# Mutations in an antibody Fv against bacterial AcpP

A helical lysine near the target's C-terminus sits in the middle of the site, met by both chains of the starting antibody Fv. The target is the bacterial acyl carrier protein AcpP. All structures and binding changes here come from computational modelling of the interface, not from measurement.

Target sequence: MSDTAERVKKIVIEHLGVDADKVTEQASFIDDLGADSLDTVELVMAFEEEFGVEIPDDAAETILTVGDAVKYIDKASA

Starting design: VH: EVQLVESGGNLVQPGGSLRLSCEVSGFTLSDHDMSWVRQAPGQGLEWLSIIDSWGFTYYAESVKDRFTISRPDSKNTLYLQMNSLRAEDTGTYFCARIFYKGGSGMDVWGQGTTVTVSS VL: DIQMTQSPSSLSASVGDRVTITCQASQDIFKWLNWYQQKPGKAPKLLIYGATNLETGVSSKFSGSGSGTHFTLTISSLQPEDIATYYCQQDLNNVISFGGGTKVEIK

Backbone model:
């Protein structure tokens, strides 16, 4: 698991209060991890803060799974 | 040093199947996102599929139910299984590596392998 | 589905000319736009990534600009070795699309 993936997983566990075993790369924030629309906004903001990246609203709409988040963050990071 | 080599292109009949291979060297295949891109004769580039370093797969709508990208453990070979082939699938098929460094792009390409779907 | 429109579809210019190729996206793709060069019978070669970043080993005669929906590739001084077809490509997400290509020739 990459450094980005470990840090994303930690944020997801902390913000959603889910078991670590449920936070897989394929896990949907909404369907699998129980996030609501407020949770997804808060997760995106937490990712921006942790990684020092900007995730505009239109890009955030493409981030549906934990793996999507890791990939976008890796792309946006210099 | 980094190299991608496609093979398996052939003449096939409509409705037939074909498996393309992309052998990699100079890097660990499972550490990278990989893609297939095709080009019909005299036409532009058409993206087909990605397999990411985590094993998730993504497909162009035109091939979604017919093509399967795969990367079996420890073989350093990417595959594209193509089923229910049609005349419009004729073209040169490339595999490509995707990098991430302040953006992303297909930084290494193979030479391509030619598929012809004809009666 | 993000559509990429390149213009012109072909152009012919003299050696030494400054050449500009444009690419339009059907929605905001921010800076997530790449440019590729493809010579006849060869695989594509990455020139520019993230709209403006020059790939390692690519001549500084190539430059990219733009963001949002409008992007340009510039060749500062066209030479015979630049005869090729040029493609833009968006990678906003995991569903990729290419522009239709711009064929560049020397007159």
């Amino acid at each position: 698991m990459s450094d980005t993936a470990e840090r994303v997983k930690k944020i997801v566990i902390e913000h959603l209060g889910v078991d670590a075993d449920k936070v897989t790369e394929q896990a949907s924030f909404i369907d699998d991890l129980g996030a609501d629309s407020l949770d997804t906004v808060e997760l995106v903001m937490a990712f921006e803060e942790e990684f020092g990246v900007e995730i505009p609203d239109d890009a955030a709409e493409t981030i549906l799974t934990v793996g999507d988040a890791v990939k976008y963050i890796d792309k946006a990071s210099a | 040093e980094v190299q991608l080599v496609e093979s398996g292109g052939n003449l096939v009949q409509p409705g037939g199947s074909l498996r393309l291979s992309c052998e990699v060297s100079g890097f660990t295949l499972s550490d990278h996102d990989m893609s297939w891109v095709r080009q019909a004769p005299g036409q532009g580039l058409e993206w087909l599929s990605i397999i990411d370093s985590w094993g998730f797969t993504y497909y162009a709508e035109s091939v979604k139910d017919r093509f399967t990208i795969s990367r079996p453990d420890s073989k350093n070979t990417l595959y594209l299984q193509m089923n229910s082939l049609r005349a419009e699938d004729t073209g040169t098929y490339f595999c490509a590596r995707i990098f991430y460094k302040g953006g992303s792009g297909m930084d290494v390409w193979g030479q391509g392998t030619t598929v012809t779907v004809s009666s | 589905d993000i559509q990429m429109t390149q213009s012109p579809s072909s152009l012919s210019a003299s050696v030494g000319d400054r050449v500009t190729i444009t690419c339009q996206a059907s929605q905001d793709i921010f800076k997530w736009l790449n440019w590729y060069q493809q010579k006849p019978g060869k695989a594509p070669k990455l020139l520019i990534y993230g709209a403006t970043n020059l790939e390692t080993g690519v001549s500084s005669k190539f430059s990219g600009s733009g963001s949002g929906t409008h992007f340009t590739l510039t060749i500062s001084s066209l030479q015979p070795e630049d005869i090729a077809t040029y493609y833009c490509q968006q990678d906003l997400n995991n569903v990729i699309s290419f522009g239709g290509g711009t064929k560049v020739e020397i007159k």

HC and LC mark the binder's heavy and light chains, each numbered sequentially, and unprefixed residues belong to the target. The central lysine is Lys75, approached by CDR-H3, CDR-L1 and CDR-L3. Nearby, Lys71 forms a salt bridge with HC Asp33. Each trial is compared with the baseline, the best design up to that point.

## Trial 1: LC F30I

LC Phe30, in CDR-L1, rests against Asp58 and Ala59. Isoleucine here is predicted to improve binding, and this design becomes the baseline.

LC Ile30 keeps both contacts and adds Pro56, while LC Trp32 gains a hydrogen bond to Tyr72. Several HC contacts also rearrange. Nonpolar packing on the proline ring may account for the gain.

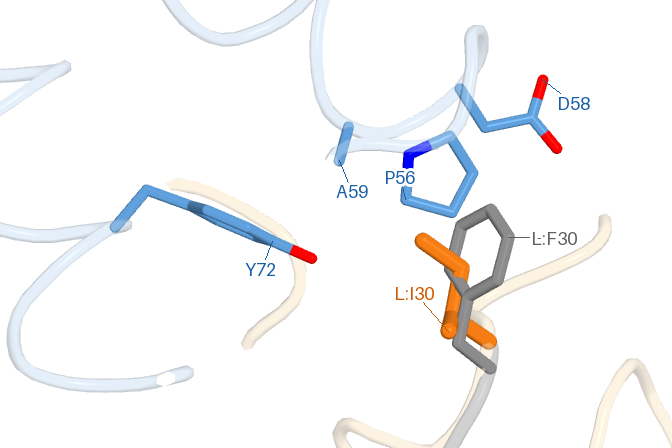
LC F30I beside Pro56, Asp58, Ala59 and Tyr72, with the old side chain gray, the new one orange and target residues blue. Only one of the repeated predictions is pictured each time, with dashes for its possible hydrogen bonds; the discussion ignores those that don't recur across predictions.

## Trial 2: LC I30Y, LC N93S and LC I96M

LC Ile30 lies on Pro56, Asp58 and Ala59. In CDR-L3, LC Asn93 touches Thr62 and LC Ile96 has no lasting target contact. Predicted affinity rises, and all three mutations carry forward.

LC Tyr30 packs against Pro56 and Glu54 and hydrogen-bonds to the latter, while LC Leu92 takes over Asp58 and Ala59. LC Ser93 still touches Thr62, and LC Met96 makes no stable contact. The tyrosine is a plausible contributor, but its effect is not isolated.

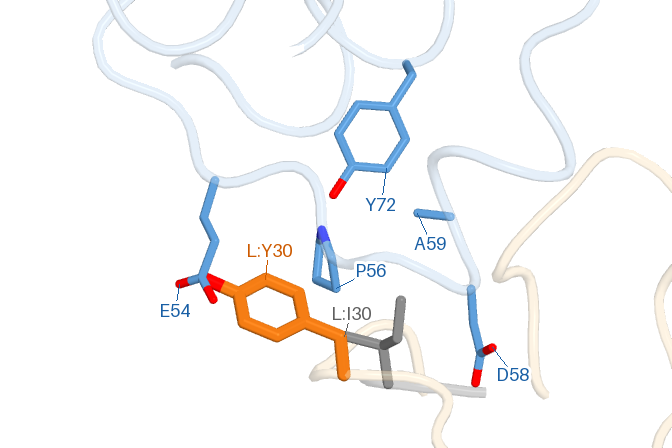
LC I30Y with Glu54, Pro56, Asp58, Ala59 and Tyr72.

## Trial 3: LC L92G

LC Leu92 covers Asp58 and Ala59, and its backbone hydrogen-bonds to Lys75. The glycine variant is predicted to bind much more weakly and is dropped.

LC Gly92 only grazes Thr62 and Lys75. LC Ser93 leaves Thr62, and a salt bridge from HC Asp52 to Lys71 disappears. Glycine probably both removes packing surface and loosens the loop.

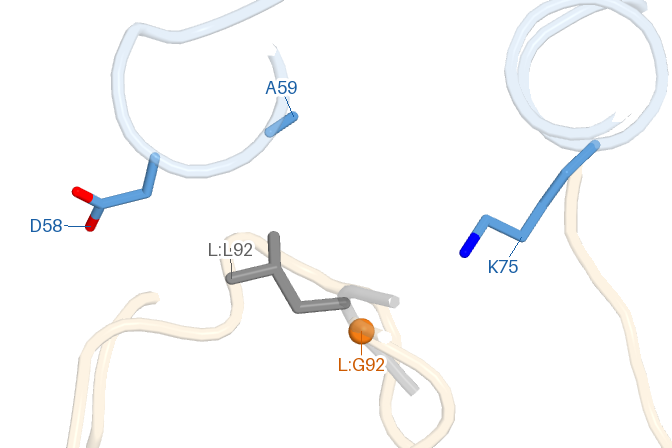
LC L92G with Asp58, Ala59 and Lys75.

## Trial 4: LC Y30D

LC Tyr30 lies along Glu54 and Pro56, hydrogen-bonding to the glutamate. With aspartate, predicted affinity falls sharply, so the tyrosine stays.

LC Asp30 reaches only Pro56. A short carboxylate offers little nonpolar surface and is likely unwelcome between Glu54 and Asp58.

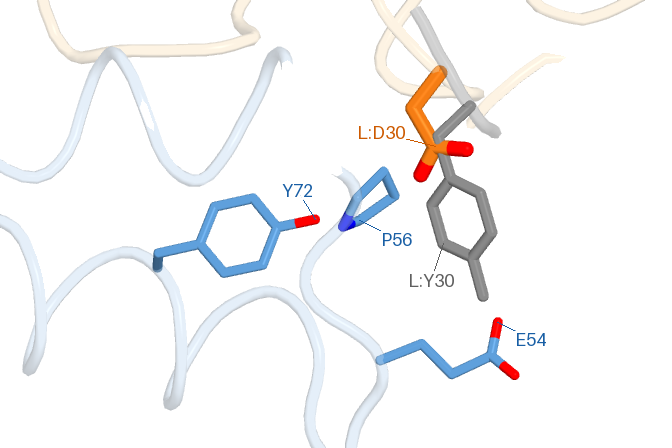
LC Y30D with Glu54, Pro56 and Tyr72.

## Trial 5: LC D91R

LC Asp91, in CDR-L3, makes a backbone hydrogen bond to Lys75. Arginine is predicted to impair binding severely and is not kept.

The variant has no reliable modelled pose, so its contacts cannot be read. A long cation in place of an acid may repel Lys75 or crowd its approach.

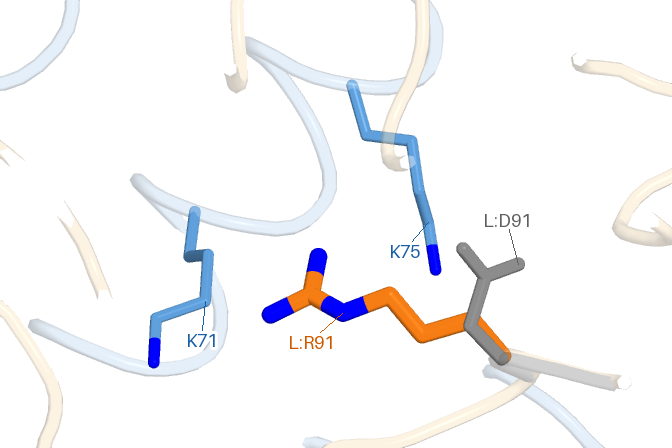
LC D91R laid onto the baseline pose, with Lys71 and Lys75.

## Trial 6: HC D52V and LC M96I

HC Asp52, in CDR-H2, forms a salt bridge with Lys71. LC Met96, which returns to its starting isoleucine, has no lasting target contact. The pair is predicted to boost binding greatly and becomes the baseline.

HC Val52 only brushes Lys71, and LC Ile96 makes no stable contact. However, HC Trp54 gains a backbone hydrogen bond to Gln26 and packing on Asp68, while HC Phe56 reaches Thr65. Better seating of CDR-H2 may outweigh the lost bridge, especially as HC Asp33 still pairs with Lys71. Neither mutation is tested alone.

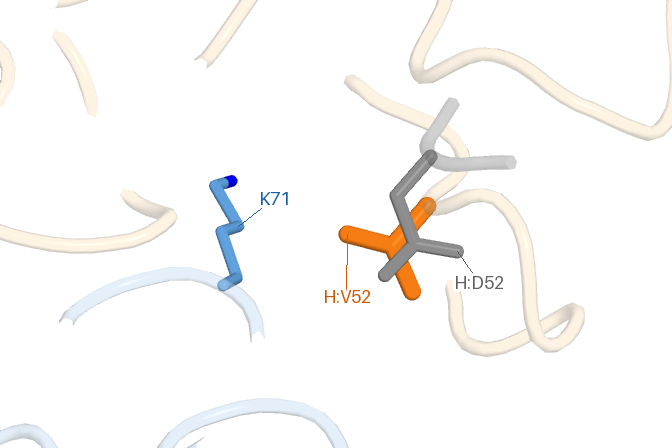
HC D52V with Lys71.

## Trial 7: HC F56S, HC Y100R and LC D28G

HC Phe56 rests on Gln26 and Thr65. HC Tyr100, in CDR-H3, packs against Lys71 and Asp74 and shares a backbone hydrogen bond with Lys75. LC Asp28 sits near the like-charged Asp58. Together the mutations are predicted to diminish binding greatly, and none is kept.

The binder shifts. HC Ser56 hydrogen-bonds to Glu25, HC Arg100 and HC Lys101 form salt bridges with Asp74, and LC Gly28 skims Thr62. HC Trp54 loses Gln26 and Gly67. The new polar contacts apparently cannot replace the aromatic packing, though no single mutation can be blamed.

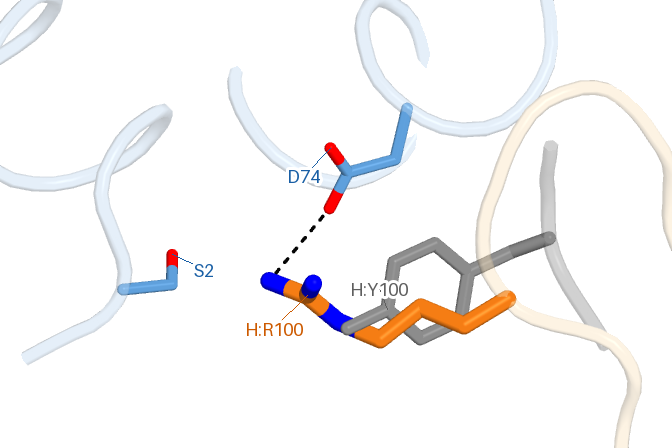
HC Y100R with Ser2 and Asp74, the old binder laid onto the new pose.

## Trial 8: LC W32E

LC Trp32, in CDR-L1, packs against Tyr72, Lys75 and Ala76 and hydrogen-bonds to Tyr72. Predicted affinity falls steeply with glutamate, and the baseline stands.

No dependable pose emerges. Glutamate could in principle pair with Lys75, but it probably cannot replace the broad indole face against this helix.

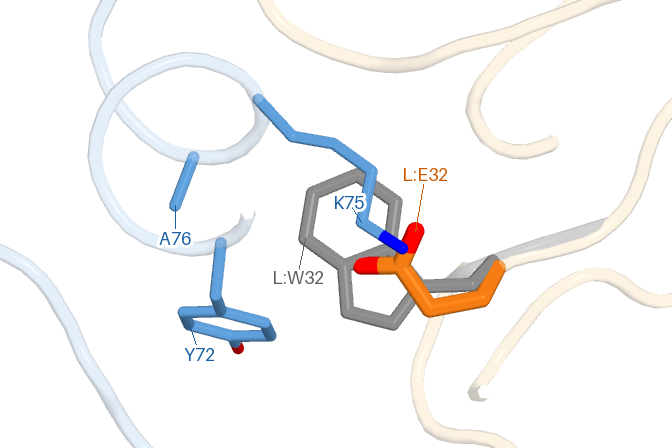
LC W32E laid onto the baseline pose, with Tyr72, Lys75 and Ala76.

## Trial 9: LC N94D

LC Asn94, in CDR-L3, hydrogen-bonds to Asp68 and Lys71. Aspartate leaves predicted binding essentially unchanged, and the baseline keeps asparagine.

LC Asp94 forms a salt bridge with Lys71 but also lies close to Asp68, so attraction and repulsion may cancel. HC Phe56 loses Thr65.

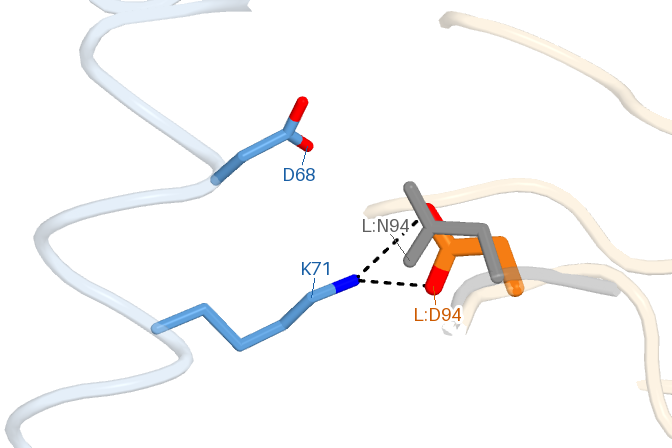
LC N94D with Asp68 and Lys71.

## Trial 10: LC N94Y

Here tyrosine replaces the same LC Asn94 that links Asp68 and Lys71. This variant is predicted to bind far more weakly and is set aside.

LC Tyr94 packs on both residues but hydrogen-bonds only to Asp68. HC Trp54 loses its bond to Gln26, and HC Phe56 leaves Thr65. Since aspartate is tolerated, the ring's bulk is the likely problem, unsettling CDR-H2.

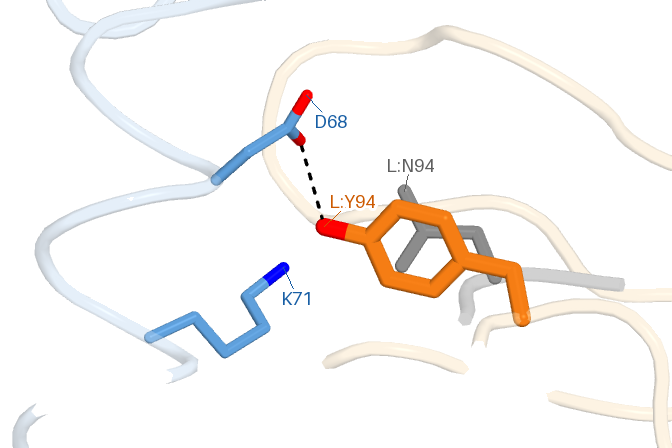
LC N94Y with Asp68 and Lys71.

## Trial 11: HC W54F

HC Trp54 spans Glu25, Gln26, Gly67, Asp68 and Lys71, with a backbone hydrogen bond to Gln26. Phenylalanine is predicted to impair binding heavily, so tryptophan remains.

HC Phe54 retains only Glu25. Hydrogen bonds from HC Gly102 to Asp74 and from LC Tyr30 to Glu54 also vanish. The smaller ring seems unable to reach from the target's loop across to its helix.

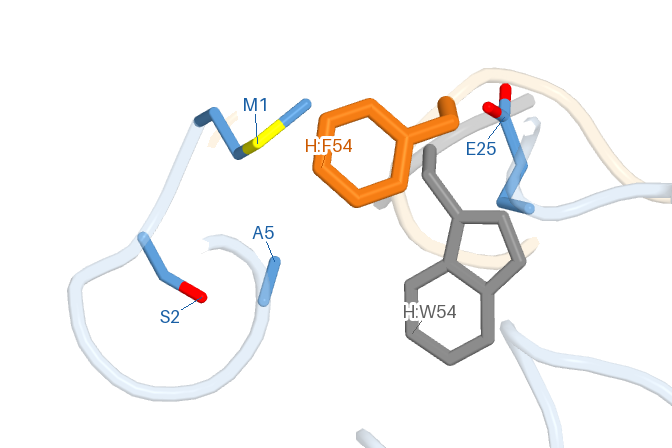
HC W54F with Met1, Ser2, Ala5 and Glu25, the old binder laid onto the new pose.

## Trial 12: HC G102L

HC Gly102, in CDR-H3, forms backbone-to-backbone hydrogen bonds with Asp74 and Ser77. Leucine is predicted to diminish binding sharply and is discarded.

The modelled pose is too uncertain to assign contacts. Such a close backbone approach probably leaves no room for leucine, or needs a conformation that glycine adopts more easily.

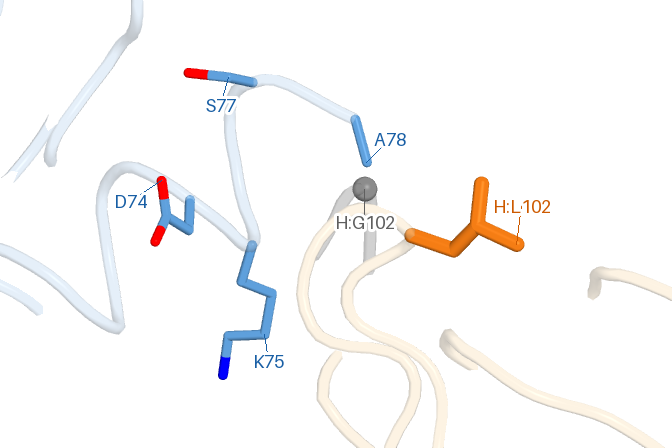
HC G102L with Asp74, Lys75, Ser77 and Ala78.

## Trial 13: LC L92G

In the current baseline, LC Leu92 packs on Asp58, Ala59 and Thr62. With glycine, predicted affinity again falls a long way, and leucine is retained.

LC Gly92 makes only glancing contact with Lys75, and the binder moves. HC Asp33 loses its bridge to Lys71, and HC Trp54 trades Gln26 for Val70. Losses in both backgrounds suggest that the leucine helps position the whole Fv.

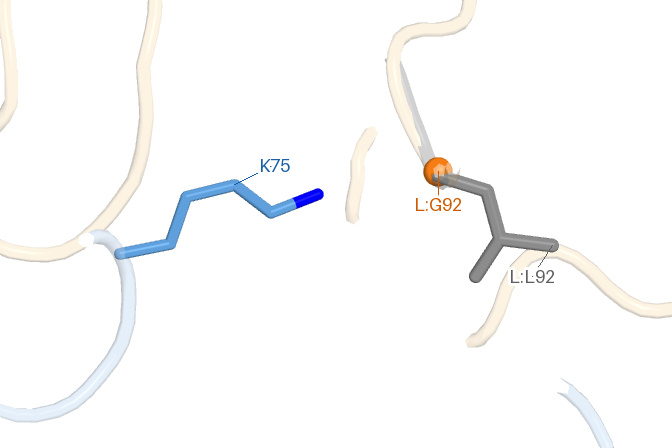
LC L92G with Lys75, the old binder laid onto the new pose.

## Trial 14: LC Y30N

Asparagine replaces LC Tyr30, which packs on Pro56 and Glu54 and hydrogen-bonds to Glu54. The variant is predicted to bind much more weakly and goes no further.

LC Asn30 holds no lasting contact, and LC Leu92 loses Asp58. Because this neutral residue fares poorly like aspartate, reach and nonpolar surface probably matter here, beyond any charge effect.

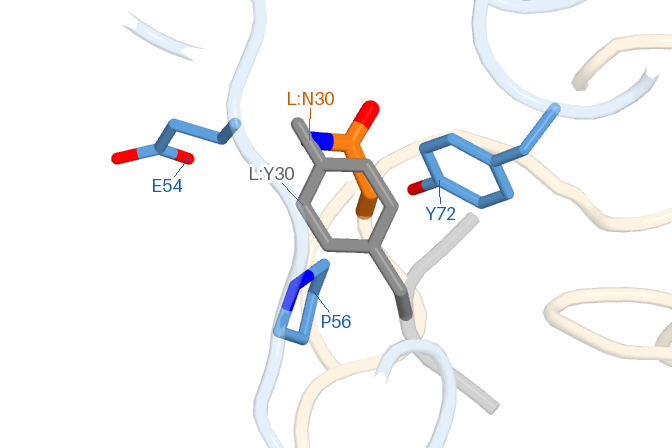
LC Y30N with Glu54, Pro56 and Tyr72.

## Trial 15: HC Y100R and LC D91Y

HC Tyr100 lies against Lys71 and Asp74, and both it and LC Asp91 hydrogen-bond to Lys75 through their backbones. The combination is predicted to impair binding severely, leaving the baseline in place.

In a shifted pose, HC Arg100 only grazes His15 and LC Tyr91 has no stable contact. HC Trp54, HC Phe56 and LC Leu92 also lose contacts. Either mutation, or both, could disrupt the fit around Lys75.

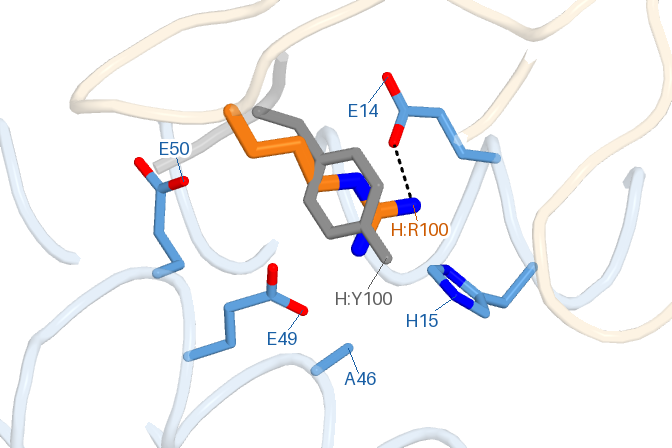
HC Y100R with Glu14, His15, Ala46, Glu49 and Glu50, the old binder laid onto the new pose.

## Trial 16: LC S93V

LC Ser93, in CDR-L3, touches Thr62. Valine is predicted to diminish binding, and serine stays.

LC Val93 also touches Thr62, so the contacts do not explain the loss.

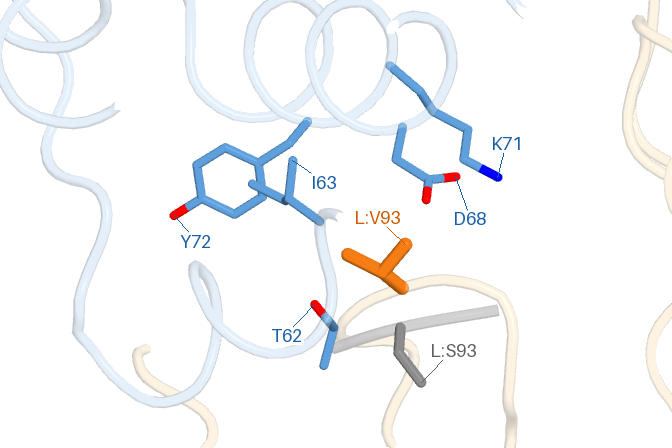
LC S93V with Thr62, Ile63, Asp68, Lys71 and Tyr72.

## The final design

The best design comes from trial 6. It differs from the start by HC D52V, LC F30Y and LC N93S, and is predicted to bind far more tightly, with a confidently modelled interface.

Final design: VH: EVQLVESGGNLVQPGGSLRLSCEVSGFTLSDHDMSWVRQAPGQGLEWLSIIVSWGFTYYAESVKDRFTISRPDSKNTLYLQMNSLRAEDTGTYFCARIFYKGGSGMDVWGQGTTVTVSS VL: DIQMTQSPSSLSASVGDRVTITCQASQDIYKWLNWYQQKPGKAPKLLIYGATNLETGVSSKFSGSGSGTHFTLTISSLQPEDIATYYCQQDLSNVISFGGGTKVEIK

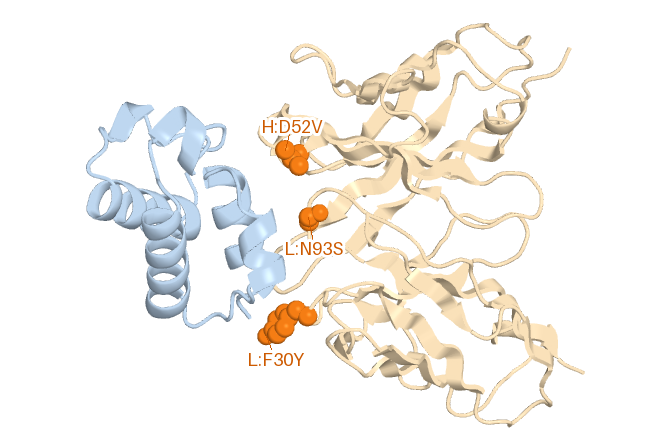
The final complex, with the target pale blue, the binder pale orange and side chains that differ from the start as orange spheres.

## What this target wants from a binder

The predictions favor large aromatic and nonpolar side chains around a core of backbone hydrogen bonds. HC Trp54 spans the Glu25–Gln26 loop and the helix bearing Lys71, and LC Trp32 covers Tyr72, Lys75 and Ala76. LC Leu92 fills the space over Asp58, Ala59 and Thr62. LC position 30 suits a large side chain that packs on Pro56, with tyrosine also bonding to Glu54.

Around Lys75 and the C-terminus, they favor keeping HC Gly102 and LC Asp91. HC Tyr100 and HC Phe56 also look worth keeping, though they change only alongside other mutations. Lys71 is served by HC Asp33 and a small polar residue at LC position 94, and a further acid at HC position 52 appears dispensable.

The predictions argue against shrinking the packing residues, adding bulk at HC position 102 or LC positions 91 and 94, and placing valine at LC position 93. They also caution against trading aromatic packing for salt bridges, even on this acidic target.